The target is a DUF4440 domain-containing protein from Bacillales.

Target sequence: MNYEEALKKYIEATNTHDFNNVKKVLHDKAIYWFTNKTCTSISDIQNYFENAWKLIKEEVYTAKDIQWISTDQNSATCIYTYHYEGYYNGKLVSGNGRATNIFIKTNNNEWKLIHEHLSSLA

Starting nanobody, numbered sequentially along the chain: QLQLVESGGGLVQAGGSLRLSCTASGSAFIMGWFRQGPGKEREFVASIIWSNGSTYYVDSVKGRFTISRDNAKNTLYLQMNSLKSEDTAVYYCAALKLDGFPVWTHWGKGTRVTVSS

Structure prediction before any mutation:
């Protein structure tokens, strides 16, 4: 099963700060629930990532305390605490929260992220 | 919920001054001012990191505008001096909270500034 590798690849892709890499790991119908916005298209998701990368330079995004809460042959759901750090106008800043990710296995035997939900720690 | 309320806008002659205020009903990590002139996109003006007071300005306002905060009153200010007609815009208070995705997440309704020549 490669869903654990799919999460690893997704995190690695986001840390390239190049949405072309993130897009490769996303299902075409991916839906993101950010704390202040629902993104229902690839272009919505791209805009949200690129705006964040404009604000926080050299961002490093990590996932901690990963739990795979539901898995089978074609789908996998995990939760984790996310952390990011980077530079806002040259000053080091950091933040964290909770994430839920749902991956599905496509006809090509590739695992794609189809849903991400981000919320606060509380 | 974090809510932002701006005040202090108005009509002013070129060369004059105004002070904008923004009261916040909660905490934010970075607060800032944006503006939107007639027929233009919303643009960044200035920001301040709430915890340490570090400030940033767009080049067109450096030396004329000063962003500041009062932690006790949970209030953000923008002192605008040497105003030009190009500064005419609706000014928006904004907040970036680090307990979510790092984007400007909260916005006020805006306060209008008109600079007449």

All structures and binding outcomes described here are computed predictions, not measurements.

The first step changes binder asparagine 52 to aspartate and phenylalanine 101 to arginine; predicted affinity rises relative to the start. Asp52 forms a salt bridge with target Lys91, where asparagine had no stable partner. Arg101 gives up target Ala52 but still lies against Phe34, Tyr48, Phe49 and Leu118, and it pairs with Glu59. Either charge pair could explain the gain, and both changes enter the current lead.

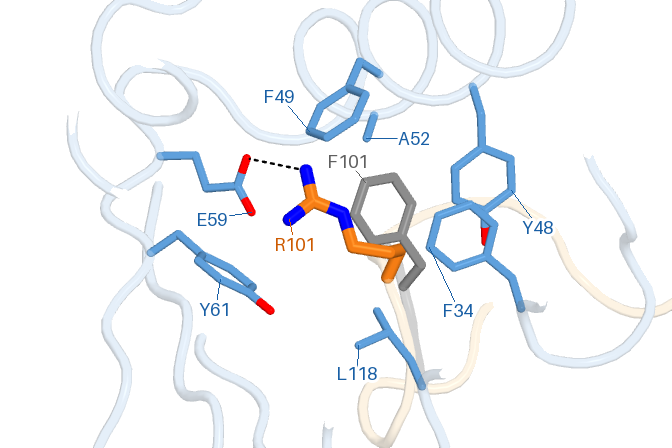
Phenylalanine 101 (gray) to arginine (orange), with target residues including Phe34, Tyr48 and Glu59 in blue. The close-ups each come from a single predicted structure, whose polar contacts are dashed; only those that persist from model to model count as bonds in the text.

The model suggests that changing isoleucine 49 and glycine 100 both to phenylalanine hinders recognition of the target. Phe49 reaches target Tyr88 and Val93 as well as Lys91, and the backbone at 100 hydrogen bonds to target Tyr84 as well as Tyr82. However, binder Tyr56 loses Tyr88, perhaps displaced by the new ring at 49.

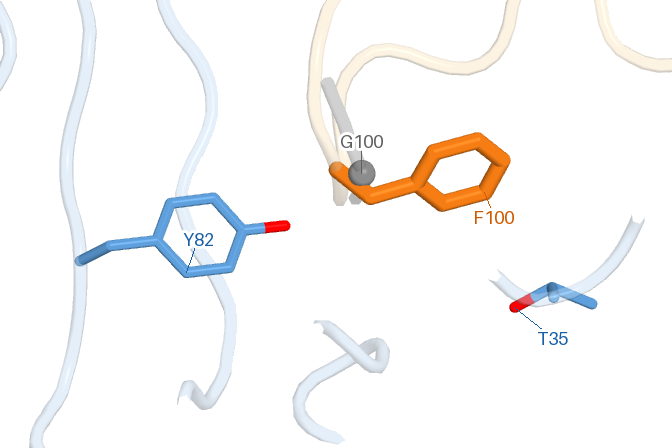
Glycine 100 to phenylalanine, near target Thr35 and Tyr82.

The mutant with serine 47 to threonine and glycine 100 to alanine is expected to bind less avidly than the current lead. Thr47 preserves the hydrogen bond to target Tyr88, and the Ala100 backbone adds one to target Tyr84, but binder Arg101 loses target Phe49. Either added methyl group might disturb the fit.

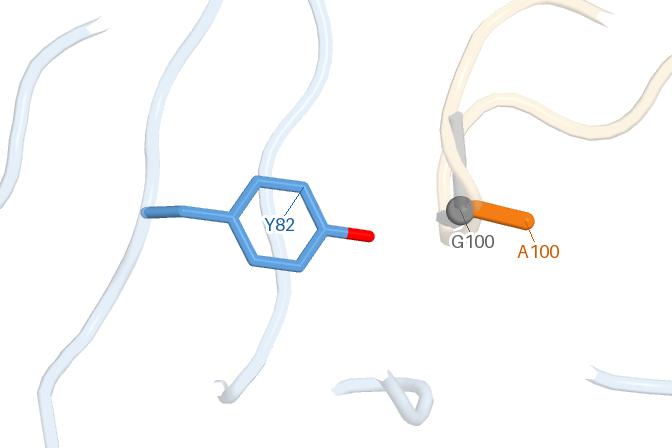
Glycine 100 to alanine, beside target Tyr82.

By the model's reckoning, the proline 102 to threonine variant is a stronger binder than the current lead. Proline rested against target Ala52, Ile56 and Tyr84; threonine keeps Ile56 and hydrogen bonds to Tyr84. Binder Arg101 trades target Glu59 for a salt bridge with Glu116 and a hydrogen bond to Tyr10. Binder Leu98 gains target Val93, while binder Asp99 leaves target Ser120. Replacing the rigid ring with a small polar side chain may let the loop resettle, and the change is kept.

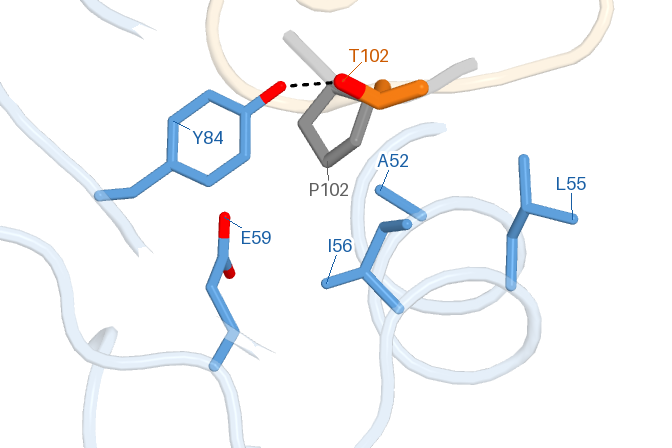
Proline 102 to threonine, among target Ala52, Ile56 and Tyr84.

With aspartate 99 to alanine and arginine 101 to leucine, predicted affinity falls far below that of the current lead. The binder can no longer be placed reliably. Alanine cannot reproduce the side-chain hydrogen bond to target Thr35, nor leucine the polar links to target Tyr10 and Glu116, so either loss may be responsible.

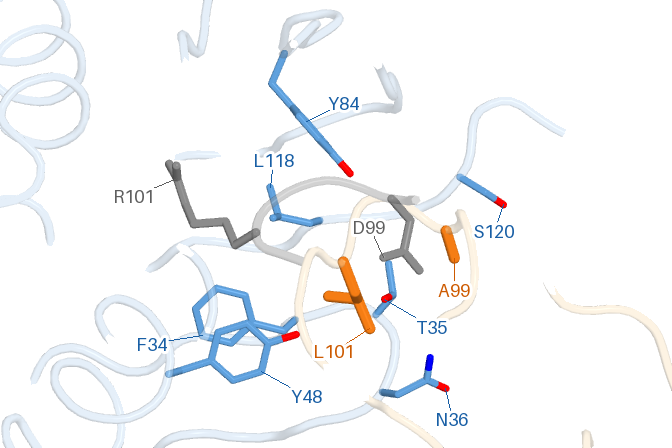
Aspartate 99 to alanine and arginine 101 to leucine, overlaid on the earlier pose near target Phe34, Thr35 and Tyr48.

Changing tyrosine 56 to leucine, the model suggests, hinders recognition. Tyrosine spans target Tyr88 and Asn89, whereas leucine reaches only Asn89, so the broad ring probably covers this patch better. Binder Leu98 also loses target Val93, and binder His106 replaces Thr105 against target Asn36.

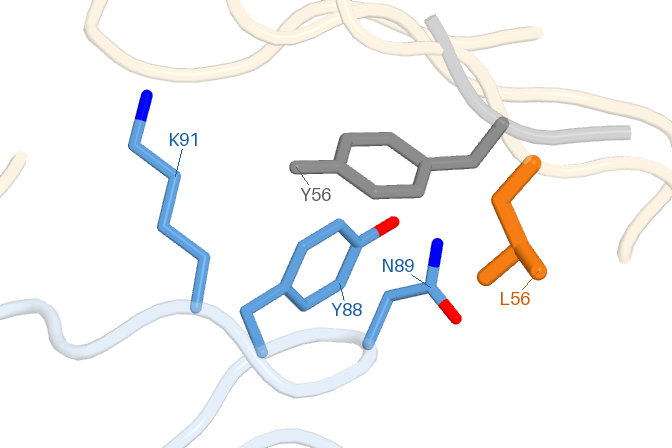
Tyrosine 56 to leucine, with target Tyr88, Asn89 and Lys91.

A mutant combining serine 47 to glycine with valine 103 to leucine is expected to bind far less avidly than the current lead. No dependable binding arrangement emerges. Glycine lacks the hydroxyl that bonded to target Tyr88, and leucine may fit poorly where valine met Tyr48, Asn51 and Ala52 on the target helix.

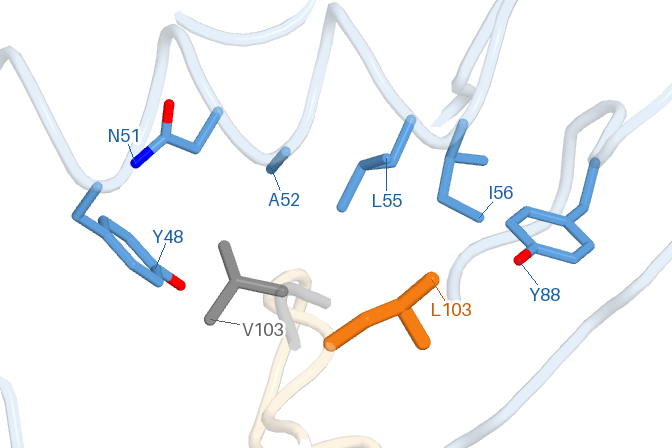
Valine 103 to leucine, near target Tyr48, Asn51 and Ala52.

As modelled, leucine 98 to tryptophan with valine 103 to tyrosine gives a weaker binder than the current lead. Residue 98 moves from target Val93 to Ile56 and Tyr84, while Tyr103 retains only target Asn51. Binder Ile49 gains target Tyr88, but binder Thr102 and Trp104 lose their links to target Tyr84 and Leu55, respectively. The larger rings may crowd the loop away from the helix.

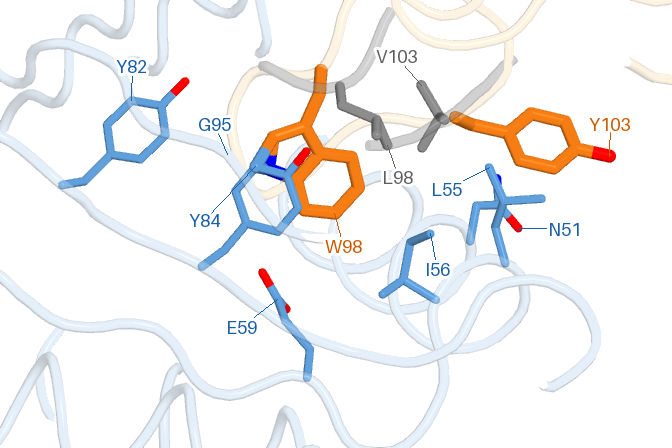
Leucine 98 to tryptophan and valine 103 to tyrosine, with target Asn51, Ile56 and Tyr84.

The next step changes serine 54 to glycine; computed affinity drops sharply relative to the current lead. Serine only grazed target Lys91, and glycine has no lasting contact. Farther off, binder Leu98 shifts from target Val93 to Gly95, binder Asp99 rearranges around target Thr35 and Ser120, and binder Arg101 loses its backbone hydrogen bond with target Tyr48. These shifts do not readily explain so large a drop.

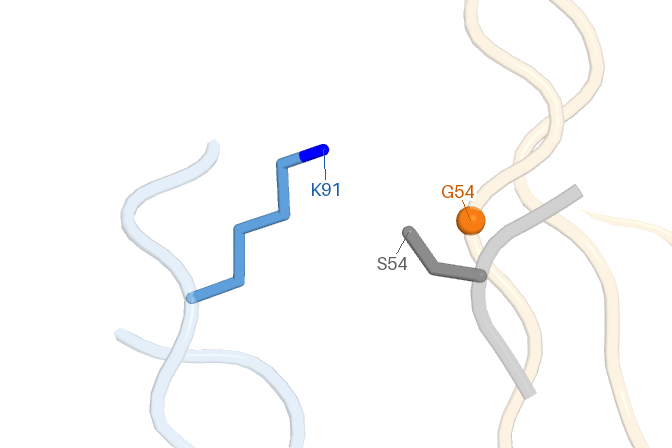
Serine 54 to glycine, beside target Lys91.

The model suggests that serine 47 to leucine, together with leucine 98 to tryptophan, greatly hinders recognition. The binder's position becomes uncertain. Leu47 cannot supply serine's hydrogen bond to target Tyr88, and Trp98 adds bulk where leucine met target Val93. Since Trp98 allowed a defined complex earlier, position 47 is the likelier cause, though this step does not isolate it.

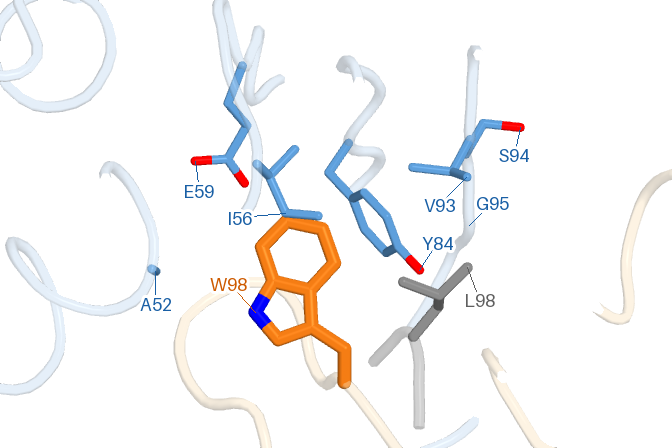
Leucine 98 to tryptophan, near target Ile56, Tyr84 and Val93.

The mutant with serine 54 to tyrosine and valine 103 to leucine is predicted to bind much less avidly than the current lead. Tyr54 meets target Lys91 more fully than serine did, but Leu103 loses target Tyr48 and Ala52, keeping only Asn51. Binder Tyr56, Leu98 and Arg101 lose target Tyr88, Val93 and Tyr10, respectively, suggesting that extra bulk at one or both sites unsettles the wider interface.

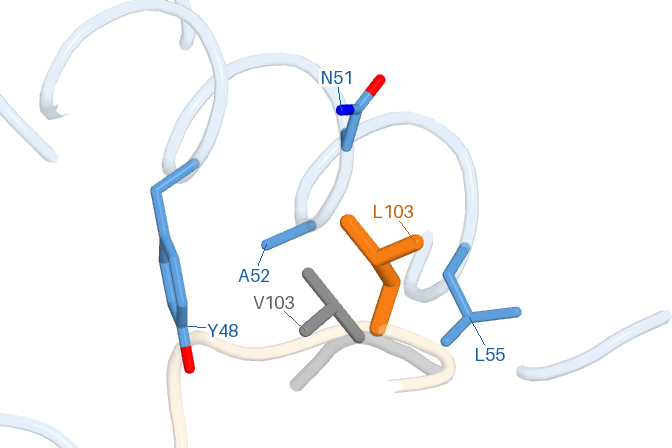
Valine 103 to leucine, along target Tyr48, Asn51, Ala52 and Leu55.

By the model's reckoning, isoleucine 49 to leucine with glycine 100 to lysine makes a far weaker binder than the current lead. Ile49 touched target Lys91, and the Gly100 backbone bonded to target Tyr82 and Tyr84, but the variant's contacts cannot be assigned with confidence. Position 100 may have little room for a side chain, although it has never been changed alone.

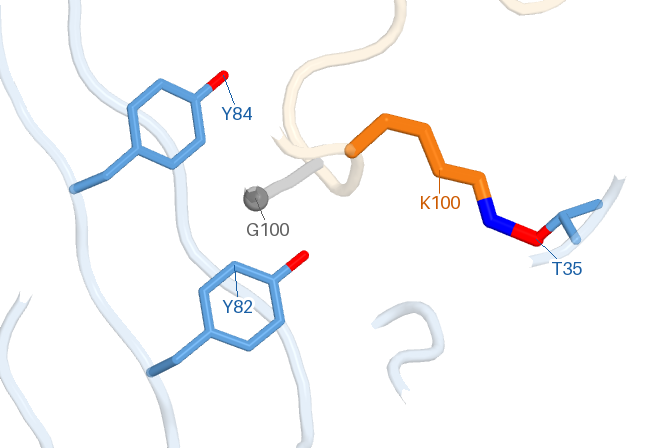
Glycine 100 to lysine, with target Thr35, Tyr82 and Tyr84.

When phenylalanine 29 and threonine 105 both change to aspartate, predicted affinity rises far above that of the current lead. Phe29 only brushed target Val93, Asp29 has no persistent partner, and Asp105 sits against target Asn36 as threonine did. Binder Ile49 gains target Tyr88, and binder Arg101 shifts its packing from target Tyr48 to Leu118. The contacts hardly account for the size of the gain; removing an exposed hydrophobic ring or adding negative charge may contribute. Both changes are carried forward.

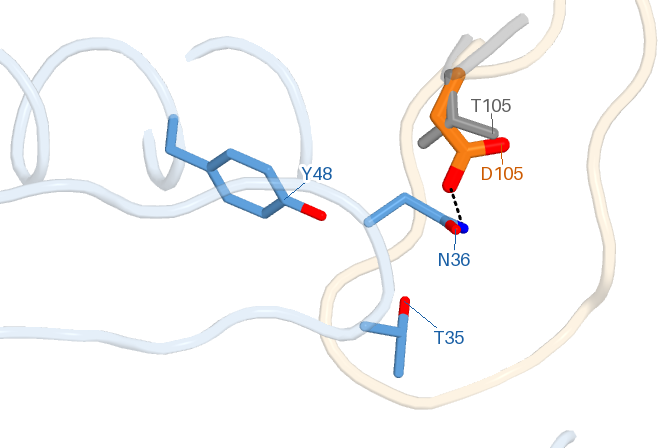
Threonine 105 to aspartate, near target Thr35, Asn36 and Tyr48.

Serine 47 to tyrosine, according to the model, severely hinders recognition. No trustworthy complex is found. Tyrosine also has a hydroxyl but holds it much farther from the backbone, so the hydrogen bond to target Tyr88 probably needs a side chain that is small as well as polar.

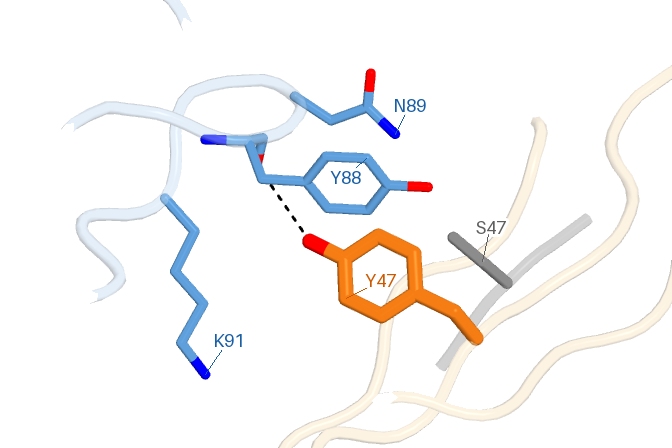
Serine 47 to tyrosine, with target Tyr88, Asn89 and Lys91.

The mutant pairing serine 47 to glycine with leucine 98 to arginine is expected to bind far less avidly than the current lead. Its placement on the target is unresolved. It lacks the hydroxyl for target Tyr88 and puts a charge where leucine met the nonpolar target Val93, and either could be costly.

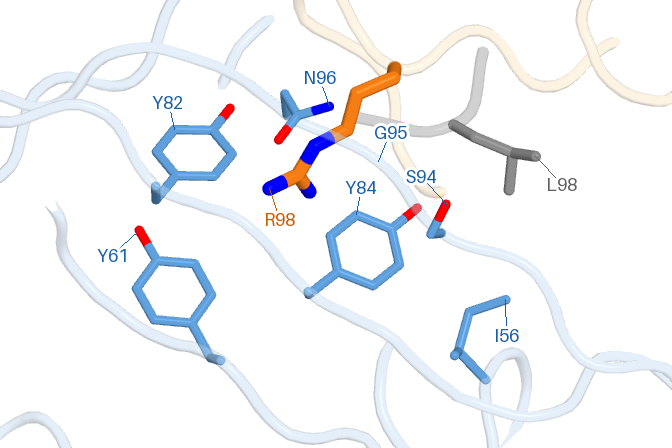
Leucine 98 to arginine, overlaid on the earlier pose near target Tyr82, Tyr84 and Gly95.

As computed, the threonine 102 to arginine variant is a much weaker binder than the current lead. Arginine hydrogen bonds to target Tyr48 and forms a salt bridge with Glu59, but only leans on Tyr84, to which threonine was hydrogen bonded. Binder Asp99 also loses its hold on target Thr35. Accommodating the long side chain appears to cost more than the new bonds return.

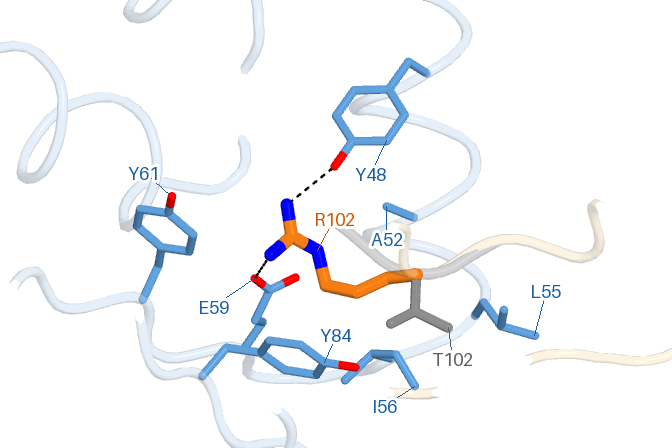
Threonine 102 to arginine, among target Tyr48, Glu59 and Tyr84.

With arginine 101 to proline, predicted affinity falls steeply relative to the current lead. Proline keeps only target Phe34, losing the polar links to Tyr10, Tyr48 and Glu116 and the packing against Thr14, Phe49, Tyr61 and Leu118. Binder Asp99 and Val103 also lose target Thr35 and Ala52, respectively. Proline probably both empties the pocket and distorts the loop.

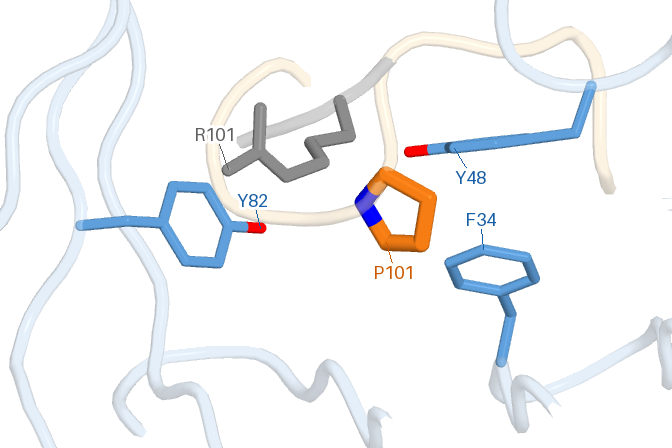
Arginine 101 to proline, with the earlier binder overlaid on the new pose near target Phe34, Tyr48 and Tyr82.

The best design overall carries Asp29, Asp52, Arg101, Thr102 and Asp105. It is predicted to bind far better than the start, with a confidently modelled interface.

Final sequence: QLQLVESGGGLVQAGGSLRLSCTASGSADIMGWFRQGPGKEREFVASIIWSDGSTYYVDSVKGRFTISRDNAKNTLYLQMNSLKSEDTAVYYCAALKLDGRTVWDHWGKGTRVTVSS

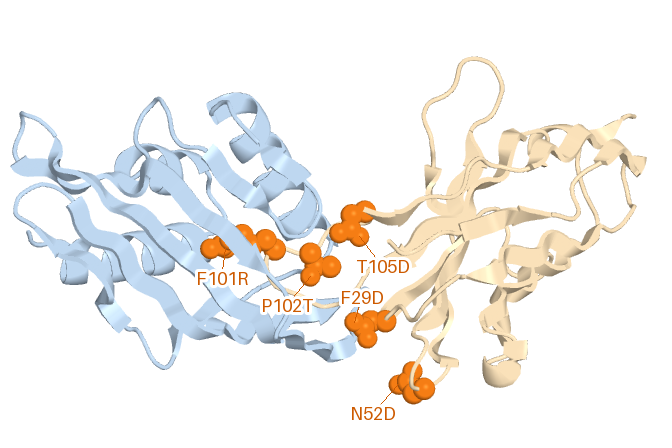
The final complex, with the target pale blue, the binder pale orange and side chains that differ from the start as orange spheres.

The predictions favor a binder anchored by Arg101, whose long side chain lies among the target's aromatic residues and bonds to Tyr10 and Glu116. Around it they favor compact binder residues: Asp99 bonding to target Thr35, glycine at 100, Thr102 bonding to target Tyr84, and Val103 against the target helix. Hydrophobic Leu98 and Trp104 cover target Val93 and Leu55.

At the target's Tyr88 and Lys91, the preferred binder offers small hydroxyls at 47 and 54, isoleucines at 30 and 49, an acid at 52 and an aromatic ring at 56. Aspartates at 29 and 105 are favored as a pair. The predictions argue against replacing Ser47, Ser54 or Arg101 and against a long side chain at 102. On the evidence of paired changes only, they also disfavor added bulk at 98, 100 and 103, even where it brings new contacts.